Engineer: The target is the sulfate transporter/antisigma-factor antagonist STAS from Leptonema illini.

Target sequence: MTDLFSVEIQNIAQRPVLRMAGELTAEGESRLTAAFESLIQASPEQVVFDFSEVKYINSGGISILLNLISRSRFEGKKILFAGLTRHLRKVVEIVGMDEFVQIVDRLD

Starting minibinder: GFKRRKIKKPKTEAGKKKLIKLLRADIRELVDYAVEARKAKAEGADPKEMNERIREIRNDIEEIADDILGLV

A model of the two together, with the target as the first chain:
Amino acid sequence: MTDLFSVEIQNIAQRPVLRMAGELTAEGESRLTAAFESLIQASPEQVVFDFSEVKYINSGGISILLNLISRSRFEGKKILFAGLTRHLRKVVEIVGMDEFVQIVDRLD
Amino acid sequence: GFKRRKIKKPKTEAGKKKLIKLLRADIRELVDYAVEARKAKAEGADPKEMNERIREIRNDIEEIADDILGLV
């Protein structure tokens, strides 16, 4: 199966970041969840999702994000969304995810 | 069982705003309820009924989001 979605943990500005790429749909759930589990095991102060290489998101992708948002909130972690394109930022804001996450332009 | 009325794609700004309000309400409910389900499980409760409700809310969200994403 051709992988249209990838995720890896990268250290950016000395913090671990979930760097996603490609199309975020239901098919990416296992990969994104496994990366999230690895990141959270390090007990970070924040959970950072980087969207700079994400080209597309659908309702399945939104569901995955909501599940990880709820998990992060249960763990008491601050949640950042970074690298959103203009279109994806509009999606995030229209669906109201900005109530639960902080949107930043980039990580320093 | 819980059933939600099929929502037509909106053709007006008023209809679009209503759909967005429904989606935001469902998302707030899902996130809050999923946190409570995790707390209950951590305290030893069986979260089966809560997880079933979460699934229902997620299904509603996905249906509404498909309509909205076509409008953004």

How does the binder sit?

Analyst: Every structure and outcome here is predicted, and none is measured. Two binder helices lie across a mostly helical target surface. On the first, I20, L23, I27 and V31 cover a patch formed by target L66, I94, V95 and F100. Binder R24 hydrogen-bonds to the backbone of target E93 and I94, R28 pairs with target E99, and R38 hydrogen-bonds to target N67 and S70. The second helix runs past target S59, I62 and S63.

Engineer: With that as the working design, what does V35F+D66E+L69A do?

Analyst: The mutant scores far below it. Binder F35 reaches target R73 and F74, but E66 loses the hydrogen bond to target S59, and A69 gives up leucine's packing against target N58, I62 and V91. Those losses may outweigh the ring's contacts, though the swaps can't be judged separately.

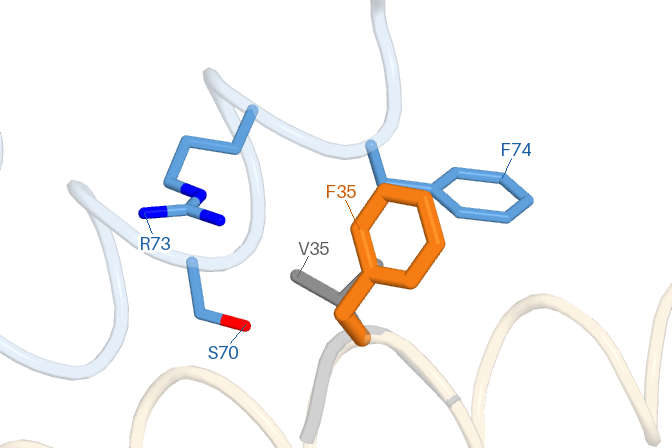
Binder swap V35F beside target S70, R73 and F74, with the old side chain gray, the new one orange and target residues blue. Throughout, dashed lines are the polar contacts of just the one model drawn; the text follows the consensus of the predictions, so the two can differ.

Engineer: And L23F+R24V+V35A?

Analyst: It is a much poorer predicted binder, with no reliable placement on the target. Binder L23 normally rests on target V95, and V35 on target S70. Valine also can't supply R24's side-chain hydrogen bonds, but any explanation is tentative without a trustworthy pose.

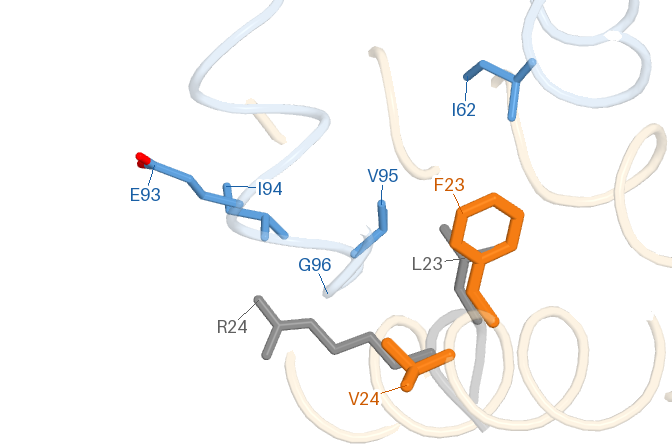
Binder swaps R24V and L23F near target E93, I94, V95 and G96.

Engineer: What about I27E+V31I+E62Q?

Analyst: The modelled interface deteriorates. Binder I31 adds target R73, and Q62 keeps the hydrogen bond to target S63. E27 leaves target V95 and sits against L66 and F100. Putting a charge among those oily side chains is a plausible cost.

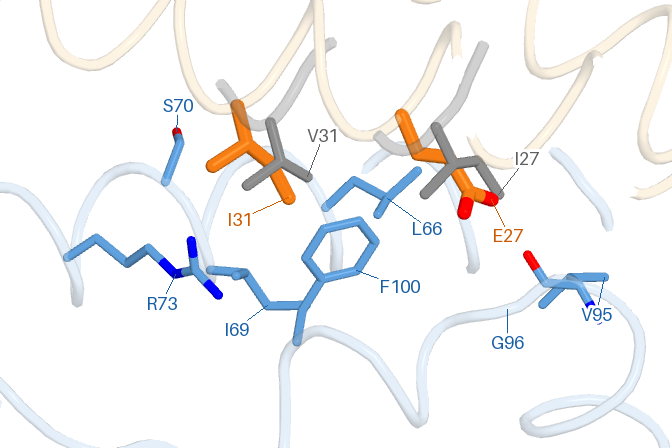
Binder swaps V31I and I27E among target L66, S70, R73, V95 and F100.

Engineer: How does E62L fare alone?

Analyst: It is predicted to bind more weakly. Binder E62 touches target S59 and hydrogen-bonds to S63, whereas leucine keeps only the S59 contact. These serines probably suit a partner that can accept a hydrogen bond.

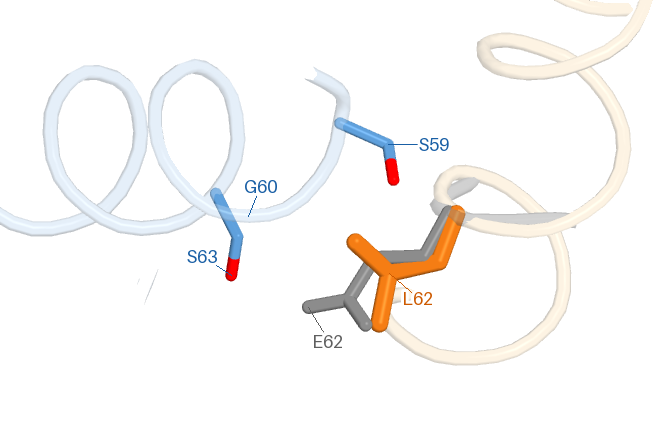
Binder swap E62L beside target S59, G60 and S63.

Engineer: And V35I?

Analyst: That scores below the working design. Binder I35 keeps valine's contact with target S70 and adds R73, so the contacts don't explain the drop.

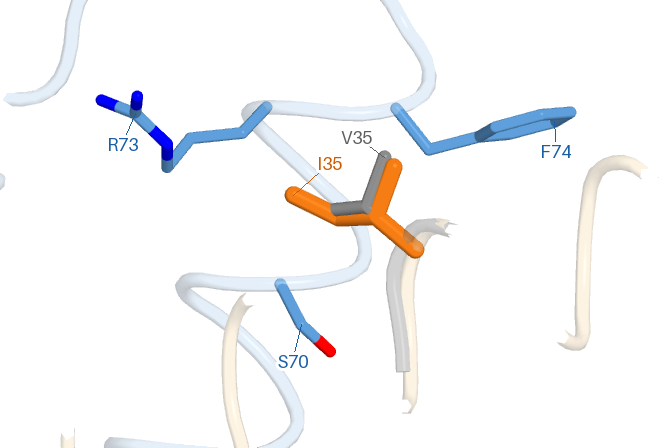
Binder swap V35I near target S70, R73 and F74.

Engineer: What happens with R24N+K39R+D66M?

Analyst: The modelled interface deteriorates sharply. The shorter binder N24 only grazes target I94 to G96, losing arginine's backbone hydrogen bonds. R39 makes less contact with target F74 than lysine does, and M66 touches target S59 without hydrogen-bonding. Any of these could contribute.

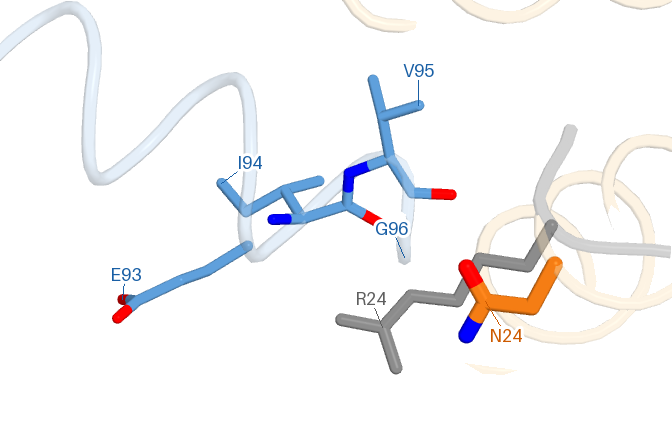
Binder swap R24N next to target E93, I94, V95 and G96.

Engineer: What does E62V give?

Analyst: A poorer predicted binder. Like leucine, binder V62 touches target S59 and loses S63. Two nonpolar shapes giving the same result suggests that glutamate's polar tip matters in this design.

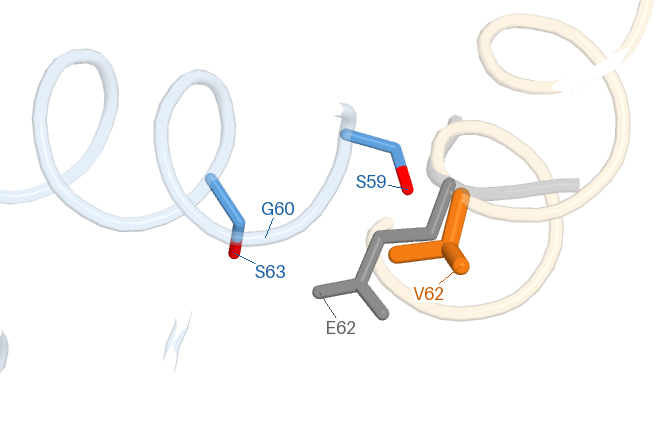
Binder swap E62V beside target S59, G60 and S63.

Engineer: How about A34P+R38E+E62D?

Analyst: It is predicted to bind far more weakly. Binder E38 keeps target F74 but loses the hydrogen bonds to N67 and S70, so removing a positive charge near target R71 brings no evident rescue. The shorter D62 lets go of target S63. P34 gains packing on target S70 and F74, but proline tends to distort a helix.

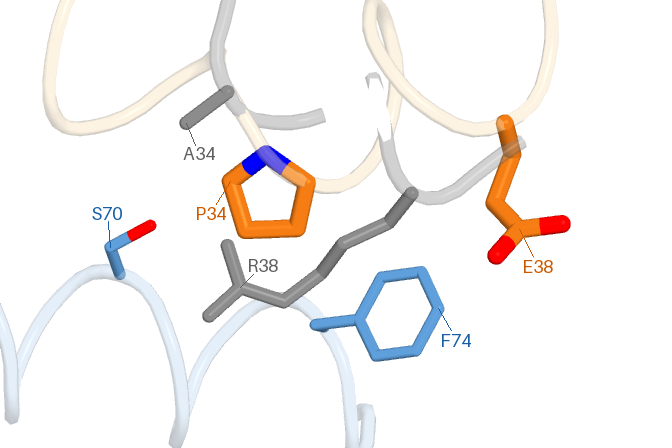
Binder swaps R38E and A34P near target S70 and F74, with the old binder laid onto the new pose.

Engineer: And I61M?

Analyst: The modelled interface improves, and this mutant becomes the working design. Binder I61 rests on target L66, while M61 reaches target I62 and S63. Binder V31 now meets L66 and R58 meets S63, although E62 packs less against that serine. A flexible, unbranched side chain may fit this stretch better.

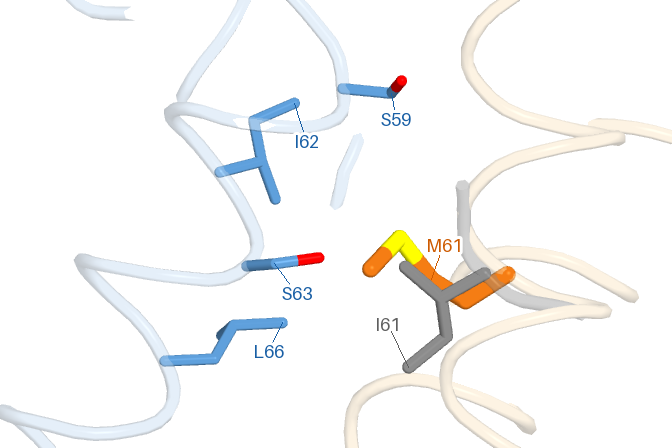
Binder swap I61M among target S59, I62, S63 and L66.

Engineer: What does L69V do on that background?

Analyst: It scores below the working design. Binder L69 spans target N58, I62 and V91, and valine holds none of them steadily. Alanine loses them too, so reach seems important here.

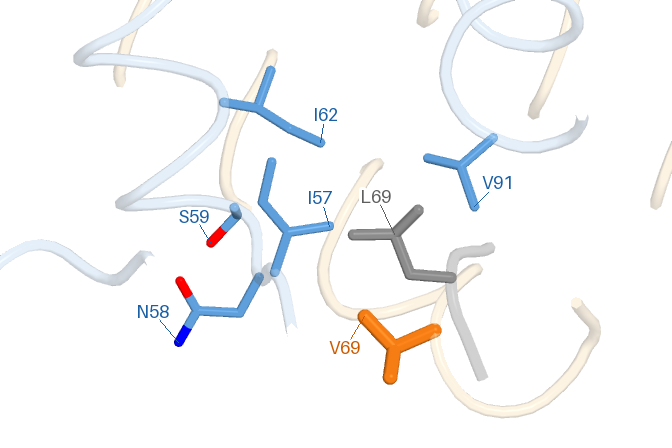
Binder swap L69V near target N58, I62 and V91.

Engineer: What about K39I+R58M+M61F?

Analyst: It is predicted to bind more tightly and takes over as the working design. Binder I39 stays on target F74. M58 makes a backbone hydrogen bond with target S63 and lies against N67, while F61 covers target S63 and L66. Salt bridges form from binder D32 to target R73 and from binder R55 to target E29, though binder L23 and L30 lose their packing. Trading two charges for nonpolar surface may help, but no single swap can take the credit.

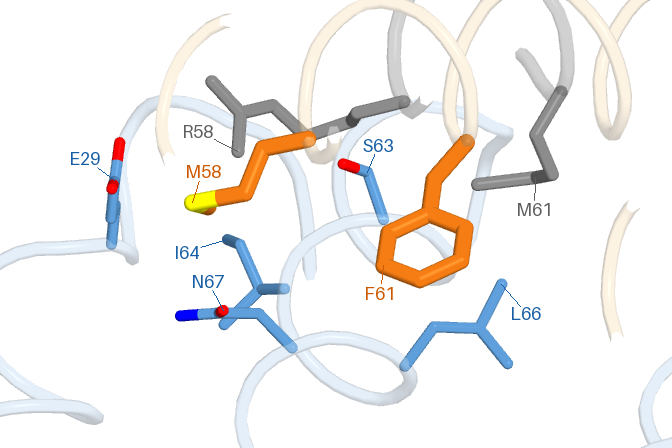
Binder swaps M61F and R58M near target E29, S63, L66 and N67, with the old binder laid onto the new pose.

Engineer: And R24L+M58W+F61I?

Analyst: That scores far below the working design, and no dependable pose emerges. Leucine can't keep the salt bridge binder R24 now makes with target E99. W58 adds bulk where methionine meets target N67, and I61 removes the ring from target L66. Which matters most is unclear.

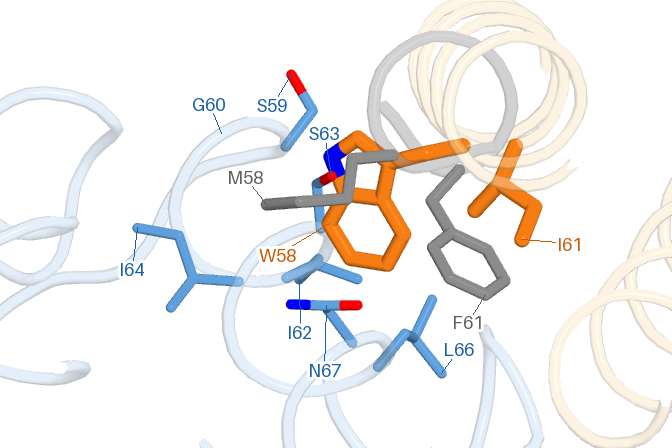
Binder swaps M58W and F61I near target S63, L66 and N67, with the mutant laid onto the earlier design's pose.

Engineer: How does A34L+F61W+E62S come out?

Analyst: As a much poorer predicted binder. Binder L34 packs more fully against target S70, W61 extends to target N67, and S62 trades packing on target S59 and G60 for a hydrogen bond to S59. The contacts give no clear cause, though crowding by the larger side chains is possible.

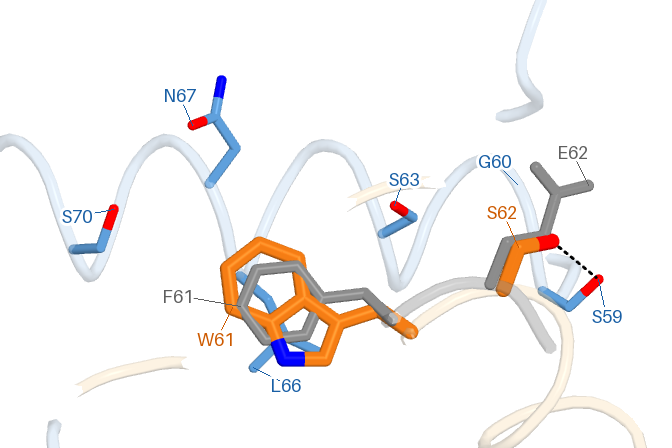
Binder swaps F61W and E62S near target S59, G60, S63, L66 and N67.

Engineer: What of I54L+E62D+V72Q?

Analyst: It is predicted to bind much more weakly, with no trustworthy docking. In the working design, binder I54 only brushes target N67, E62 lies on target S59 and G60, and V72 on target I94. Shortening the glutamate and making the valine polar could both weaken packing.

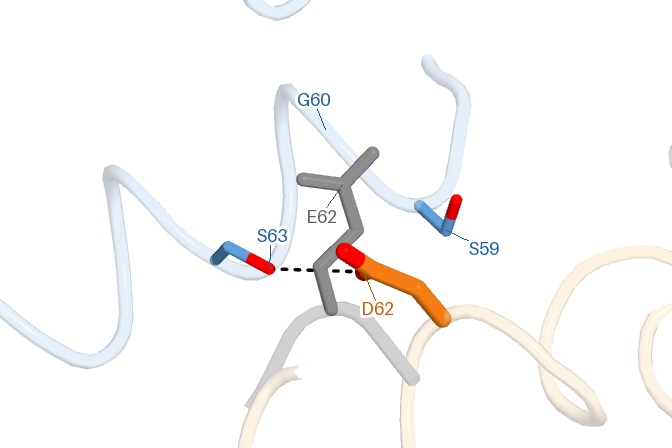
Binder swap E62D near target S59, G60 and S63.

Engineer: And I54M+E62D+L69I?

Analyst: The modelled interface deteriorates greatly. Binder M54 finds no lasting partner, D62 hardly reaches target S59, and I69 moves from target I62 to N58. The salt bridge from binder R55 to target E29 also goes. The second helix seems less well seated.

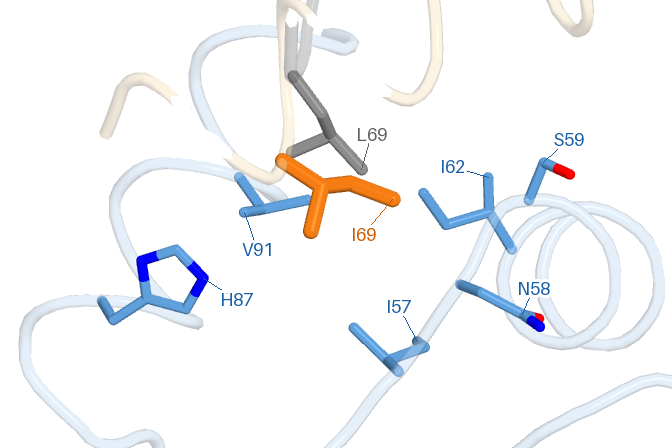
Binder swap L69I near target N58, I62 and V91, with the old binder laid onto the new pose.

Engineer: What happens with V35D+R38M+I68M?

Analyst: The mutant scores far below the working design, and the pose shifts. Binder D35 trades packing on target S70 and F74 for a salt bridge with R73, which binder D32 loses. M68 moves from target I94 to I62 and V95. M38, like glutamate before it, loses the hydrogen bonds to target N67 and S70, hinting that they help position the helix.

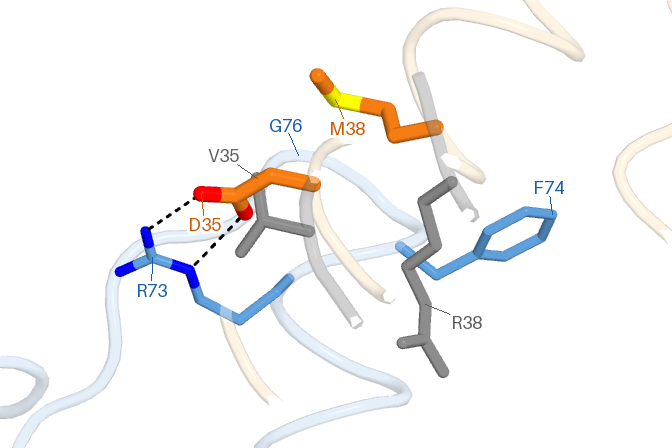
Binder swaps R38M and V35D near target R73 and F74, with the old binder laid onto the new pose.

Engineer: How about D66H?

Analyst: It is a far poorer predicted binder. Both side chains at binder position 66 merely skim target S59, so local contacts don't account for it. Farther off, binder R24 rearranges away from packing on target I94 and V95, and binder R55 loses target E29.

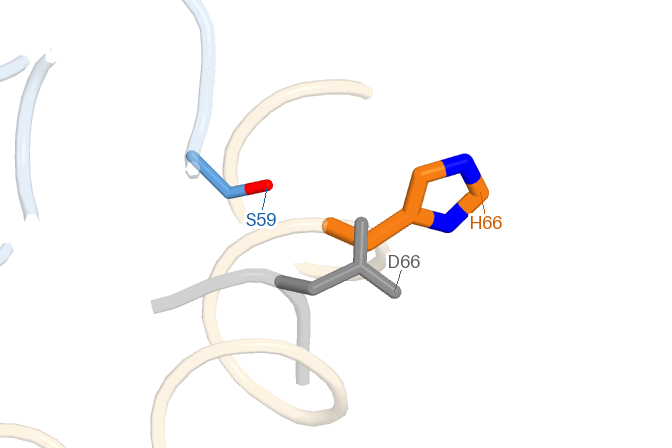
Binder swap D66H beside target S59.

Engineer: And I39M?

Analyst: It scores about level, so the working design keeps I39. Methionine also rests on target F74, suggesting that either nonpolar shape serves. Binder R24 gains a hydrogen bond to the backbone of target E93, while binder D32 loses its salt bridge.

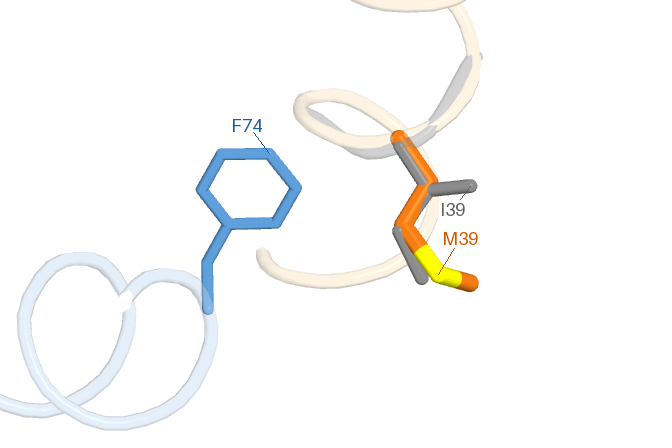
Binder swap I39M beside target F74.

Engineer: Which design is best overall?

Analyst: The one carrying K39I+R58M+I61F relative to the start. It is a far better predicted binder than the starting design, with a confidently modelled interface.

Final sequence: GFKRRKIKKPKTEAGKKKLIKLLRADIRELVDYAVEARIAKAEGADPKEMNERIREIMNDFEEIADDILGLV

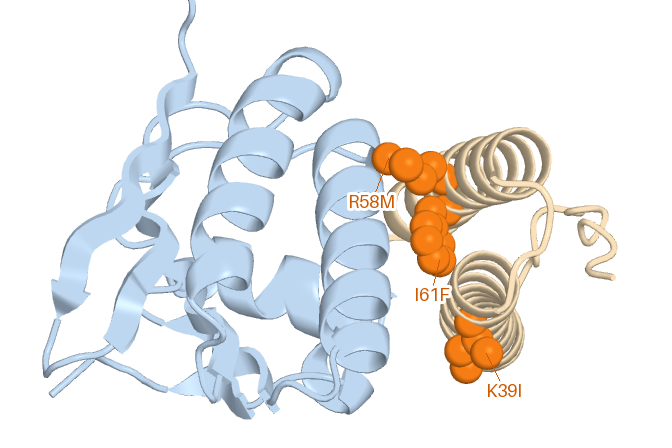
The whole final complex, with the target pale blue, the binder pale orange and side chains that differ from the start as orange spheres.

Engineer: So what does this target want from a binder?

Analyst: The predictions favor nonpolar cover for target L66, I94, V95 and F100, supplied by binder I20, I27, V31, F61, I68 and V72. They favor leucine's reach at binder 69 toward target I62, valine at 35, and isoleucine or methionine at 39 against target F74. Binder M58 and F61 suit the stretch from target S63 to N67, although their support comes as a group.

Polar contacts frame that packing: binder R24 and R28 with target E99, R38 with target N67 and S70, D32 with target R73, and R55 with target E29. Binder E62 and D66 are best kept beside target S59.

Single swaps argue against leucine or valine at binder 62, isoleucine at 35, valine at 69 and histidine at 66. Less certainly, since the evidence comes from combined swaps, the predictions disfavor replacing R24 or R38, a charge at 27, proline at 34, and tryptophan at 58 or 61.